User: The target is a bacterial type II toxin-antitoxin system RelE/ParE family toxin.

Target sequence: MNVAWQLVLAKEFERSIRKLDKPDIRRIKTYLDQVVQLDNPKDLGKELTADKVGLWRYRVGNFRVLVKFEDQQMQVIALDVGHRSTIYR

Starting minibinder: DGEDERTLRAFARADVRRLLNDAELRRRALRRLIEVGLRSGFDPVVDALDRLDQRARRELSKPQYIAFNARMDDLRDELDAAEAEAAQ

Structure prediction before any mutation:
Amino acid sequence: MNVAWQLVLAKEFERSIRKLDKPDIRRIKTYLDQVVQLDNPKDLGKELTADKVGLWRYRVGNFRVLVKFEDQQMQVIALDVGHRSTIYR
Amino acid sequence: DGEDERTLRAFARADVRRLLNDAELRRRALRRLIEVGLRSGFDPVVDALDRLDQRARRELSKPQYIAFNARMDDLRDELDAAEAEAAQ
């Protein structure tokens, strides 16, 4: 059991995830719980470029989770979530 | 299409260690998956990739799965690009 990293859900993430079907919500939350158990949550993420520097994303099936990392507090902050076709718009 | 369903089922059951270690196999898989996506839609293709990912997480060691995820992430980016191109 890893107790090093903490998952923090931003207001926009909570708003966006409520729009999804329950199976998708469950899949995404399970994925994020697994991510915070890694020694380094960045290992499964990809840093975004251009006008989104400092932001990262996870790929969960058809969905993307936009995150940032607060290394001093060891927090993974889930900023937003959406379908792969619309999340960056 | 029954052939596309068989292709996706076969891919979801593919040897994860071979996919991890064989770039040509990944490139061939990508071409096949794009063809299926163009014919049958991309959501079933992404679902098959997700099933494969869940197997890889179970079957590979943590370092191997991290490497697998990175390599398959590149494949998924190309698949997304093909989907976007088809939608224009």
């Amino acid at each position: 059991m890893n107790v090093a990293w903490q998952l923090v859900l931003a207001k926009e993430f909570e708003r966006s995830i409520r729009k999804l079907d329950k199976p998708d919500i469950r899949r995404i939350k399970t994925y994020l719980d697994q991510v915070v158990q890694l020694d380094n949550p960045k290992d499964l993420g990809k840093e975004l470029t251009a006008d989104k520097v400092g932001l990262w994303r996870y790929r969960v099936g058809n969905f993307r989770v936009l995150v940032k990392f607060e290394d001093q507090q060891m927090q993974v902050i889930a900023l937003d979530v959406g379908h792969r076709s619309t999340i960056y718009r | 299409d029954g052939e596309d369903e068989r292709t996706l089922r076969a891919f979801a059951r593919a040897d994860v260690r071979r996919l991890l270690n064989d770039a040509e196999l990944r490139r061939r898989a990508l071409r096949r998956l794009i063809e299926v996506g163009l014919r049958s839609g991309f959501d079933p293709v992404v679902d098959a990739l997700d099933r494969l990912d869940q197997r890889a997480r179970r079957e590979l060691s943590k370092p191997q799965y991290i490497a697998f995820n990175a390599r398959m992430d590149d494949l998924r980016d190309e698949l997304d690009a093909a989907e976007a191109e088809a939608a224009q």

Reply: All structures and binding effects here are computed rather than measured, so they may be mistaken.

User: The first candidate is I66F, in the binder's helix 5, where Ile66 rests against the target's Asp43. What happens?

Reply: Predicted binding is reduced, so the starting design remains the baseline. Phe66 keeps that contact and also reaches the target's Leu44. The ring may fit this spot less comfortably than isoleucine, despite touching more.

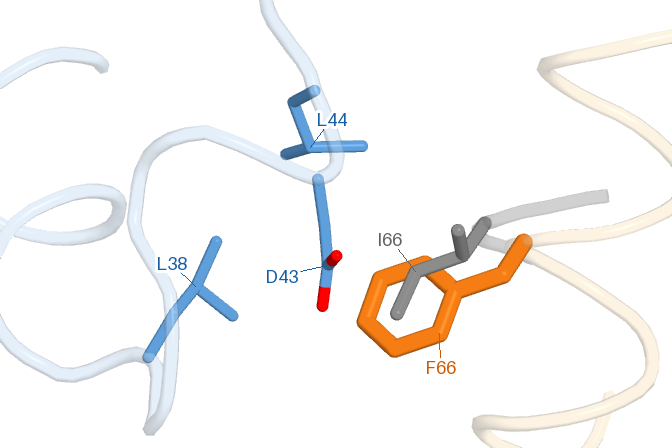
Close-up of I66F, with the old side chain in gray, the new one in orange, and target residues Leu38, Asp43 and Leu44 in blue. Only one of the repeated predictions is pictured each time, with dashes for its possible hydrogen bonds; the text counts only contacts that most of the models share.

User: What about D80E? Asp80, farther along helix 5, forms salt bridges with the target's Arg59 and Arg64.

Reply: This change is expected to help, and it joins the baseline. Glu80 keeps the same bridges, and its extra methylene probably lets the carboxylate meet the arginines more easily. Elsewhere, the binder's Asp43 gains contact with the target's Asn62 and a hydrogen bond to its His83.

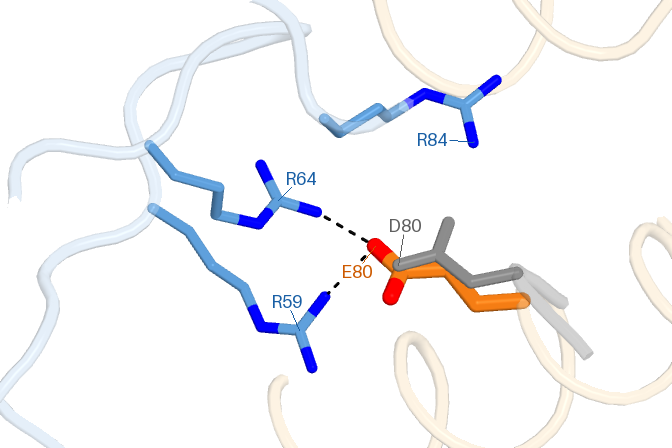
D80E with target residues Arg59, Arg64 and Arg84.

User: Phe42, in the binder's helix 4, only grazes the target's Arg84. How does F42Y fare?

Reply: It is predicted to bind worse, so phenylalanine stays. Tyr42 makes the same glancing contact, while the binder's Asp43 loses its hydrogen bond to the target's His83. The added hydroxyl may unsettle that neighbor without finding a target partner itself.

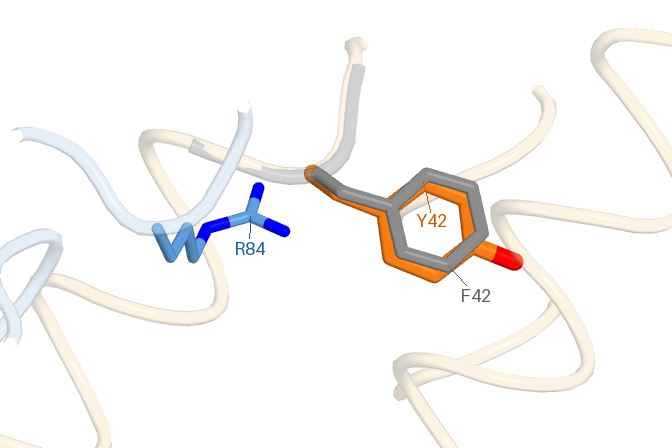
F42Y beside the target's Arg84.

User: And E35P? Glu35, in the binder's helix 3, has no lasting contact with the target.

Reply: Predicted binding is improved, and the baseline now carries E35P with D80E. Pro35 does not engage the target either, and some packing elsewhere is lost, so the contacts don't explain the gain. Proline restricts the backbone and might favor a useful binder shape.

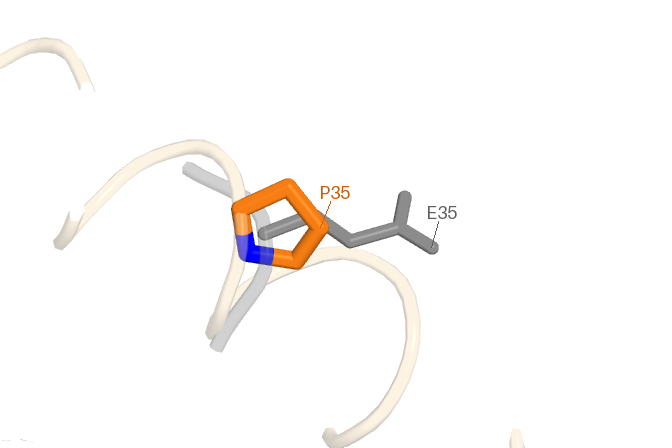
E35P, with no target residue near enough to be drawn.

User: Gln54 in helix 4 lies against the target's Arg27. What does Q54D do?

Reply: It is predicted to be very damaging and is dropped. Asp54 hardly reaches Arg27, and the binder's Asp43 loses its contacts with the target's Asn62 and His83. An acid near an arginine looks attractive, but aspartate is probably too short to replace glutamine's packing.

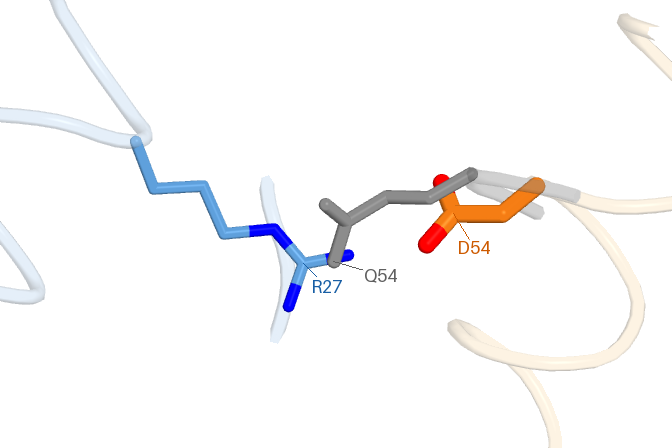
Q54D near the target's Arg27.

User: Next door, the binder's Asp53 forms a salt bridge with that same Arg27. What comes of D53E?

Reply: The change is expected to hurt, so Asp53 stays. Glu53 has no consistent target contact, and a backbone hydrogen bond between binder Asp43 and target Asn62 disappears. Since the charge is the same, the extra length likely carries the carboxylate out of position.

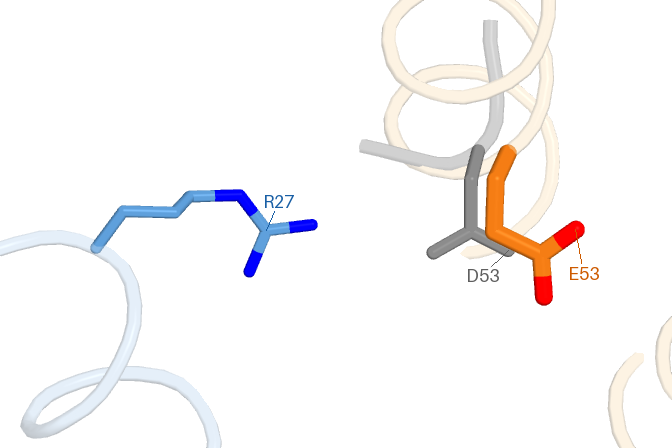
D53E and the target's Arg27.

User: In helix 5, Asn69 sits against the target's Leu44. How about N69E?

Reply: Predicted binding is sharply reduced, and the baseline stands. Glu69 still touches Leu44, so the contacts offer no clear cause. One possibility is the cost of placing a negative charge against a hydrophobic side chain, close to the target's acidic Asp43.

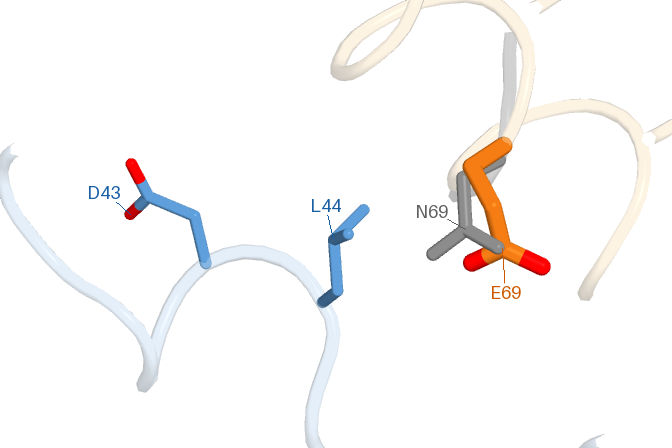
N69E with target residues Asp43 and Leu44.

User: E80D restores aspartate where the binder's Glu80 pairs with the target's Arg59 and Arg64. What is the result?

Reply: This candidate is predicted to bind worse, so Glu80 is retained. Asp80 makes the same salt bridges. Both directions of the swap favor glutamate, suggesting that reach and geometry matter even when the partners are identical.

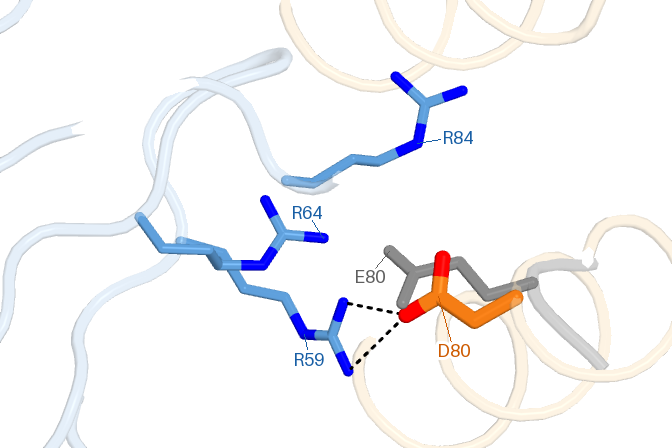
E80D alongside the target's Arg59, Arg64 and Arg84.

User: Back at the binder's Asn69, which touches the target's Leu44, what does N69D give?

Reply: It is expected to hurt badly and is not kept. Asp69 stays against Leu44, while the binder's Arg57 shifts from the target's Gln34 to its Tyr31. Aspartate is nearly asparagine's size, and both acids fare poorly here, which points to charge as the likely problem.

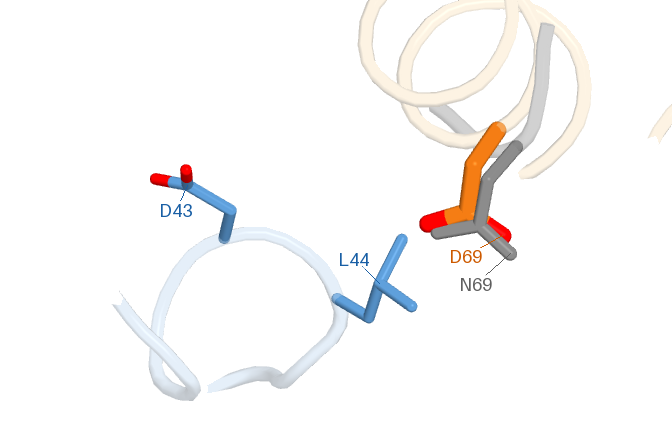
N69D beside the target's Asp43 and Leu44.

User: Q54H puts a ring where the binder's Gln54 leans on the target's Arg27. How does that compare?

Reply: Predicted binding is greatly reduced, leaving Gln54 in place. His54 makes no stable target contact. Like aspartate, histidine gives up the packing against Arg27, so glutamine's length and flexibility seem to suit this site.

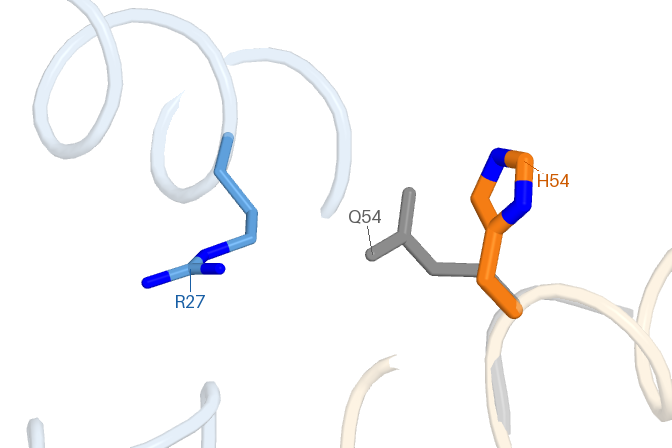
Q54H with the target's Arg27.

User: Asp50 in helix 4 forms a salt bridge with the target's Arg27, and it touches the target's Gly61 and hydrogen-bonds to its backbone. What about D50Y?

Reply: The change is predicted to be damaging and is set aside. Tyr50 lies against the target's Arg27, Val60 and Gly61, but the salt bridge and hydrogen bond are gone. Broader packing apparently does not repay those polar interactions.

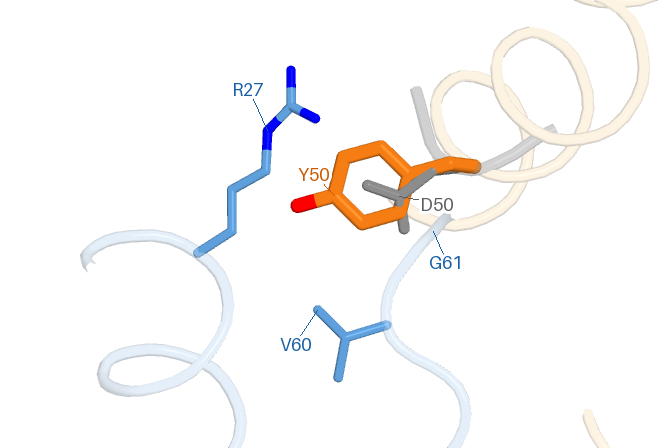
D50Y with target residues Arg27, Val60 and Gly61.

User: What happens with F42I, given that the binder's Phe42 just brushes the target's Arg84?

Reply: The candidate is predicted to bind much worse, so the baseline holds. Ile42 also just brushes Arg84, leaving the drop unexplained by target contacts. With tyrosine disfavored too, a plain phenyl ring may support the binder's own structure here.

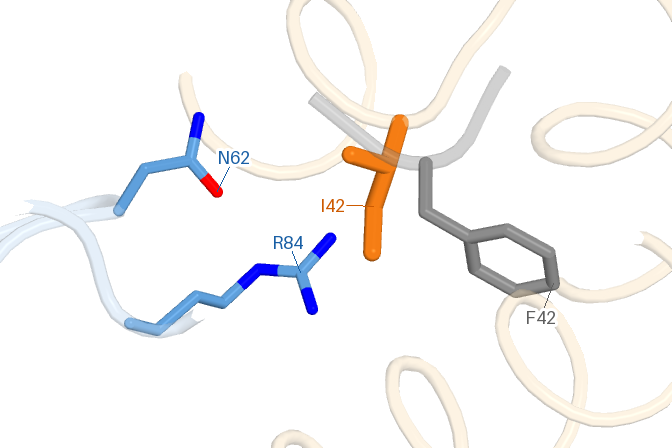
F42I near the target's Asn62 and Arg84.

User: D50E lengthens the binder's Asp50, the acid linking the target's Arg27 and Gly61. How does it do?

Reply: It is predicted to be highly damaging, and Asp50 remains. Glu50 touches both residues and keeps the hydrogen bond to Gly61, but loses the salt bridge. The binder's Asp43 also lets go of the target's Asn62 and His83. Both replacements at position 50 forfeit the bridge, which suggests that it depends on aspartate's particular reach.

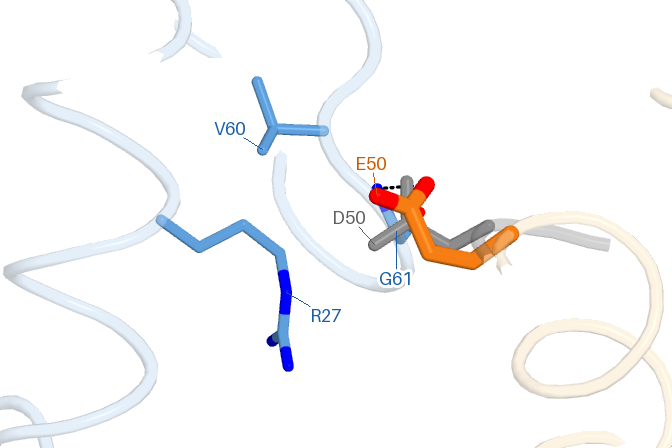
D50E alongside the target's Arg27, Val60 and Gly61.

User: Val46 in helix 4 nestles against the target's Gly61 and Asn62. What is the effect of V46F?

Reply: It is predicted to be advantageous, and V46F joins E35P and D80E in the baseline. Phe46 keeps Asn62 and trades Gly61 for the target's Arg84, while binder Asp73 gains a backbone hydrogen bond with target Arg59. Valine also reaches Arg84 in some candidates, but an aromatic ring plausibly offers arginine's flat guanidinium group a better surface.

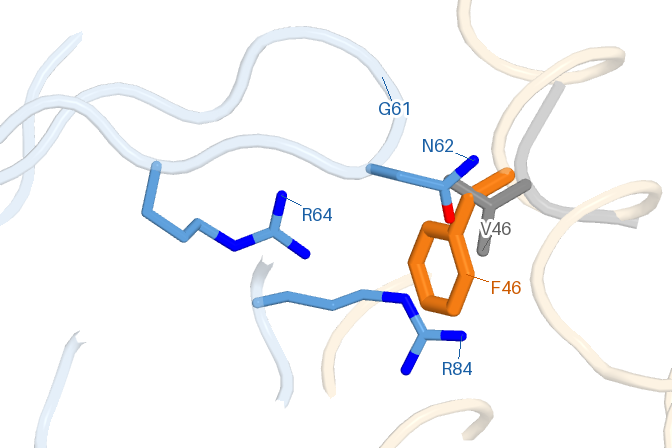
V46F with target residues Gly61, Asn62, Arg64 and Arg84.

User: D77N removes the charge from Asp77 in helix 5, which has a salt bridge to the target's Arg59. What follows?

Reply: Predicted binding is essentially unchanged, and the baseline keeps Asp77. Asn77 hydrogen-bonds to Arg59 instead, and the binder's Asp73 loses its bridge to the target's Arg57. A neutral partner may suffice because the binder's Asp73 and Glu80 still supply negative charge around Arg59.

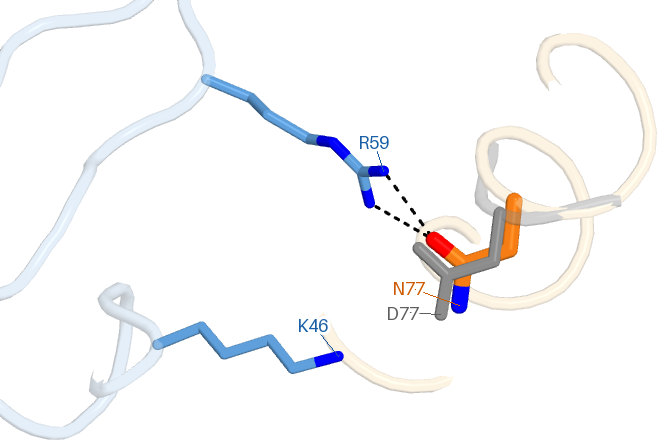
D77N beside the target's Lys46 and Arg59.

User: Lys62 in helix 5 makes only faint contact with the target's Gln37. How about K62M?

Reply: This is expected to hurt considerably, so lysine stays. Met62 settles against the target's Leu38, but helix 4 loses contacts: binder Asp43 gives up its backbone hydrogen bond with target Asn62, binder Phe46 leaves that same residue, and binder Asp53 loses its bridge to target Arg27. The new hydrophobic contact may tilt the binder away from more valuable ones.

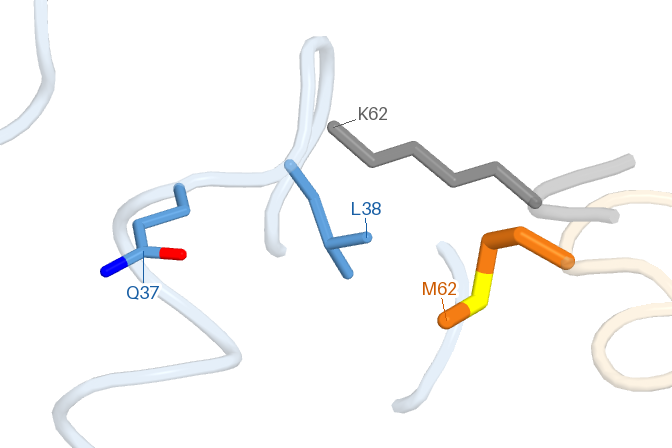
K62M with target residues Gln37 and Leu38.

User: The binder's Asp43, in helix 4, meets the target's Asn62 through packing and a backbone hydrogen bond, its His83 through a hydrogen bond, and its Arg84 through a salt bridge. What does D43N do?

Reply: It is predicted to be tolerated, with no clear gain, so the baseline is unaltered. Asn43 preserves the Asn62 and His83 contacts and now hydrogen-bonds to Arg84. Shape and hydrogen bonding seem to matter more here than charge.

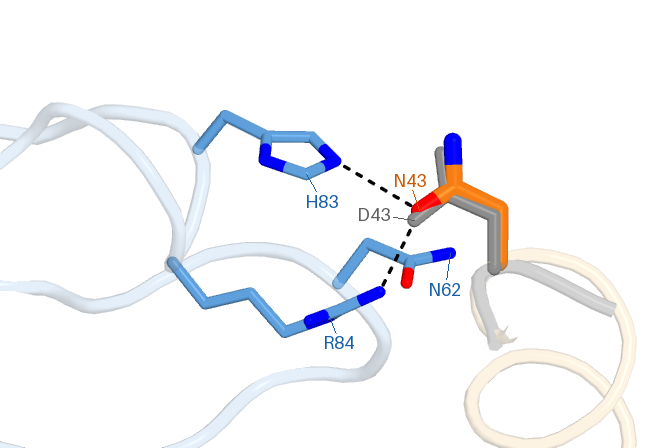
D43N near the target's Asn62, His83 and Arg84.

User: Arg76 in helix 5 lies alongside the target's Arg59. What comes of R76W?

Reply: Predicted binding is about the same, and Arg76 stays. Trp76 spreads across the target's Arg59, Gly61, Asn62, Arg64 and Arg84, and other contacts appear, including a salt bridge from binder Asp53 to target Arg59. However, binder Asp43 loses its hold on target Asn62 and His83, so gains and losses may cancel.

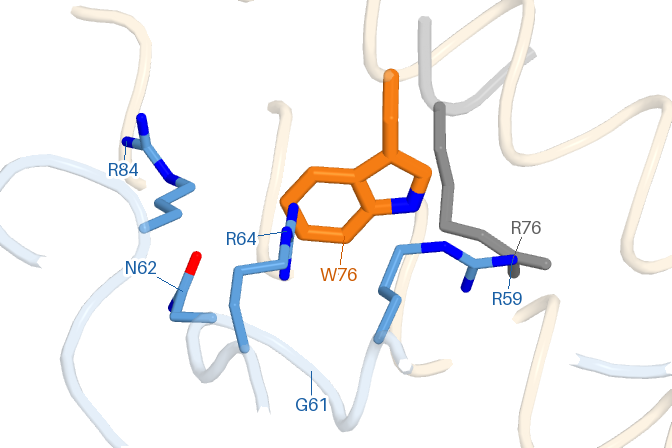
R76W with target residues Arg59, Gly61, Asn62, Arg64 and Arg84.

User: Tyr65 in helix 5 presses against the target's Leu44. How does Y65R fare?

Reply: It is predicted to bind worse and is not carried forward. Arg65 only skims the target's Tyr31, Gln34 and Leu44, and the binder's Asp53 and Gln54 lose their interactions with the target's Arg27. A flexible, charged chain probably covers leucine less well than an aromatic ring.

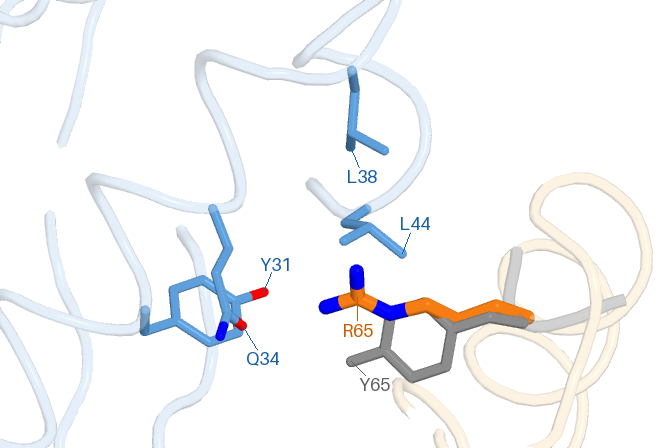
Y65R alongside the target's Tyr31, Gln34, Leu38 and Leu44.

User: Which candidate is best overall?

Reply: The baseline carrying E35P, V46F and D80E, which is predicted to bind far better than the starting design.

Its sequence: DGEDERTLRAFARADVRRLLNDAELRRRALRRLIPVGLRSGFDPVFDALDRLDQRARRELSKPQYIAFNARMDDLRDELEAAEAEAAQ

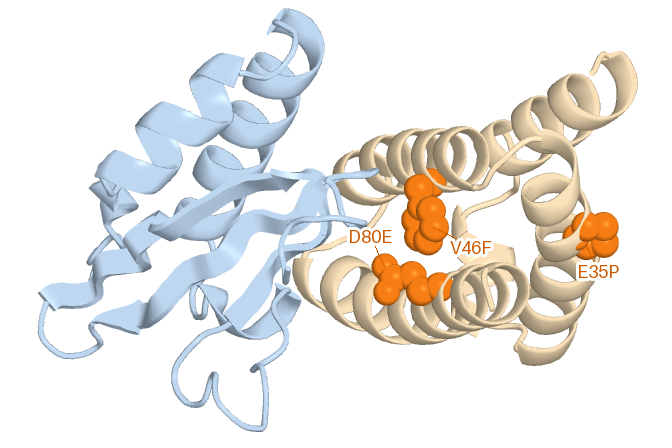
The whole final complex, with the target in pale blue, the binder in pale orange, and side chains that differ from the start as orange spheres.

User: What does this target want from a binder?

Reply: The predictions favor an acidic face on helices 4 and 5, with side-chain lengths matched to the target's arginines. The target's Arg27 is best served by the binder's short Asp50 and Asp53, with Gln54 packed alongside. Binder Asp73 pairs with target Arg57 and Arg59, binder Glu83 with target Arg84, and binder position 80 prefers the longer glutamate for target Arg59 and Arg64. Binder positions 43 and 77 each accept aspartate or asparagine.

Aromatic rings are favored at binder Phe46, against target Asn62 and Arg84, and at binder Tyr65, which shares target Leu44 with the binder's neutral Asn69. The predictions also favor the binder's Ile66, along with its Pro35, Phe42 and Lys62, although those three have little or no target contact.

They argue most strongly against acids at binder position 69, aspartate or histidine at 54, glutamate at 50, isoleucine at 42 and methionine at 62. Bulk alone is not rewarded: large rings at 50, 66 and 76 touch more of the target without improving predicted binding.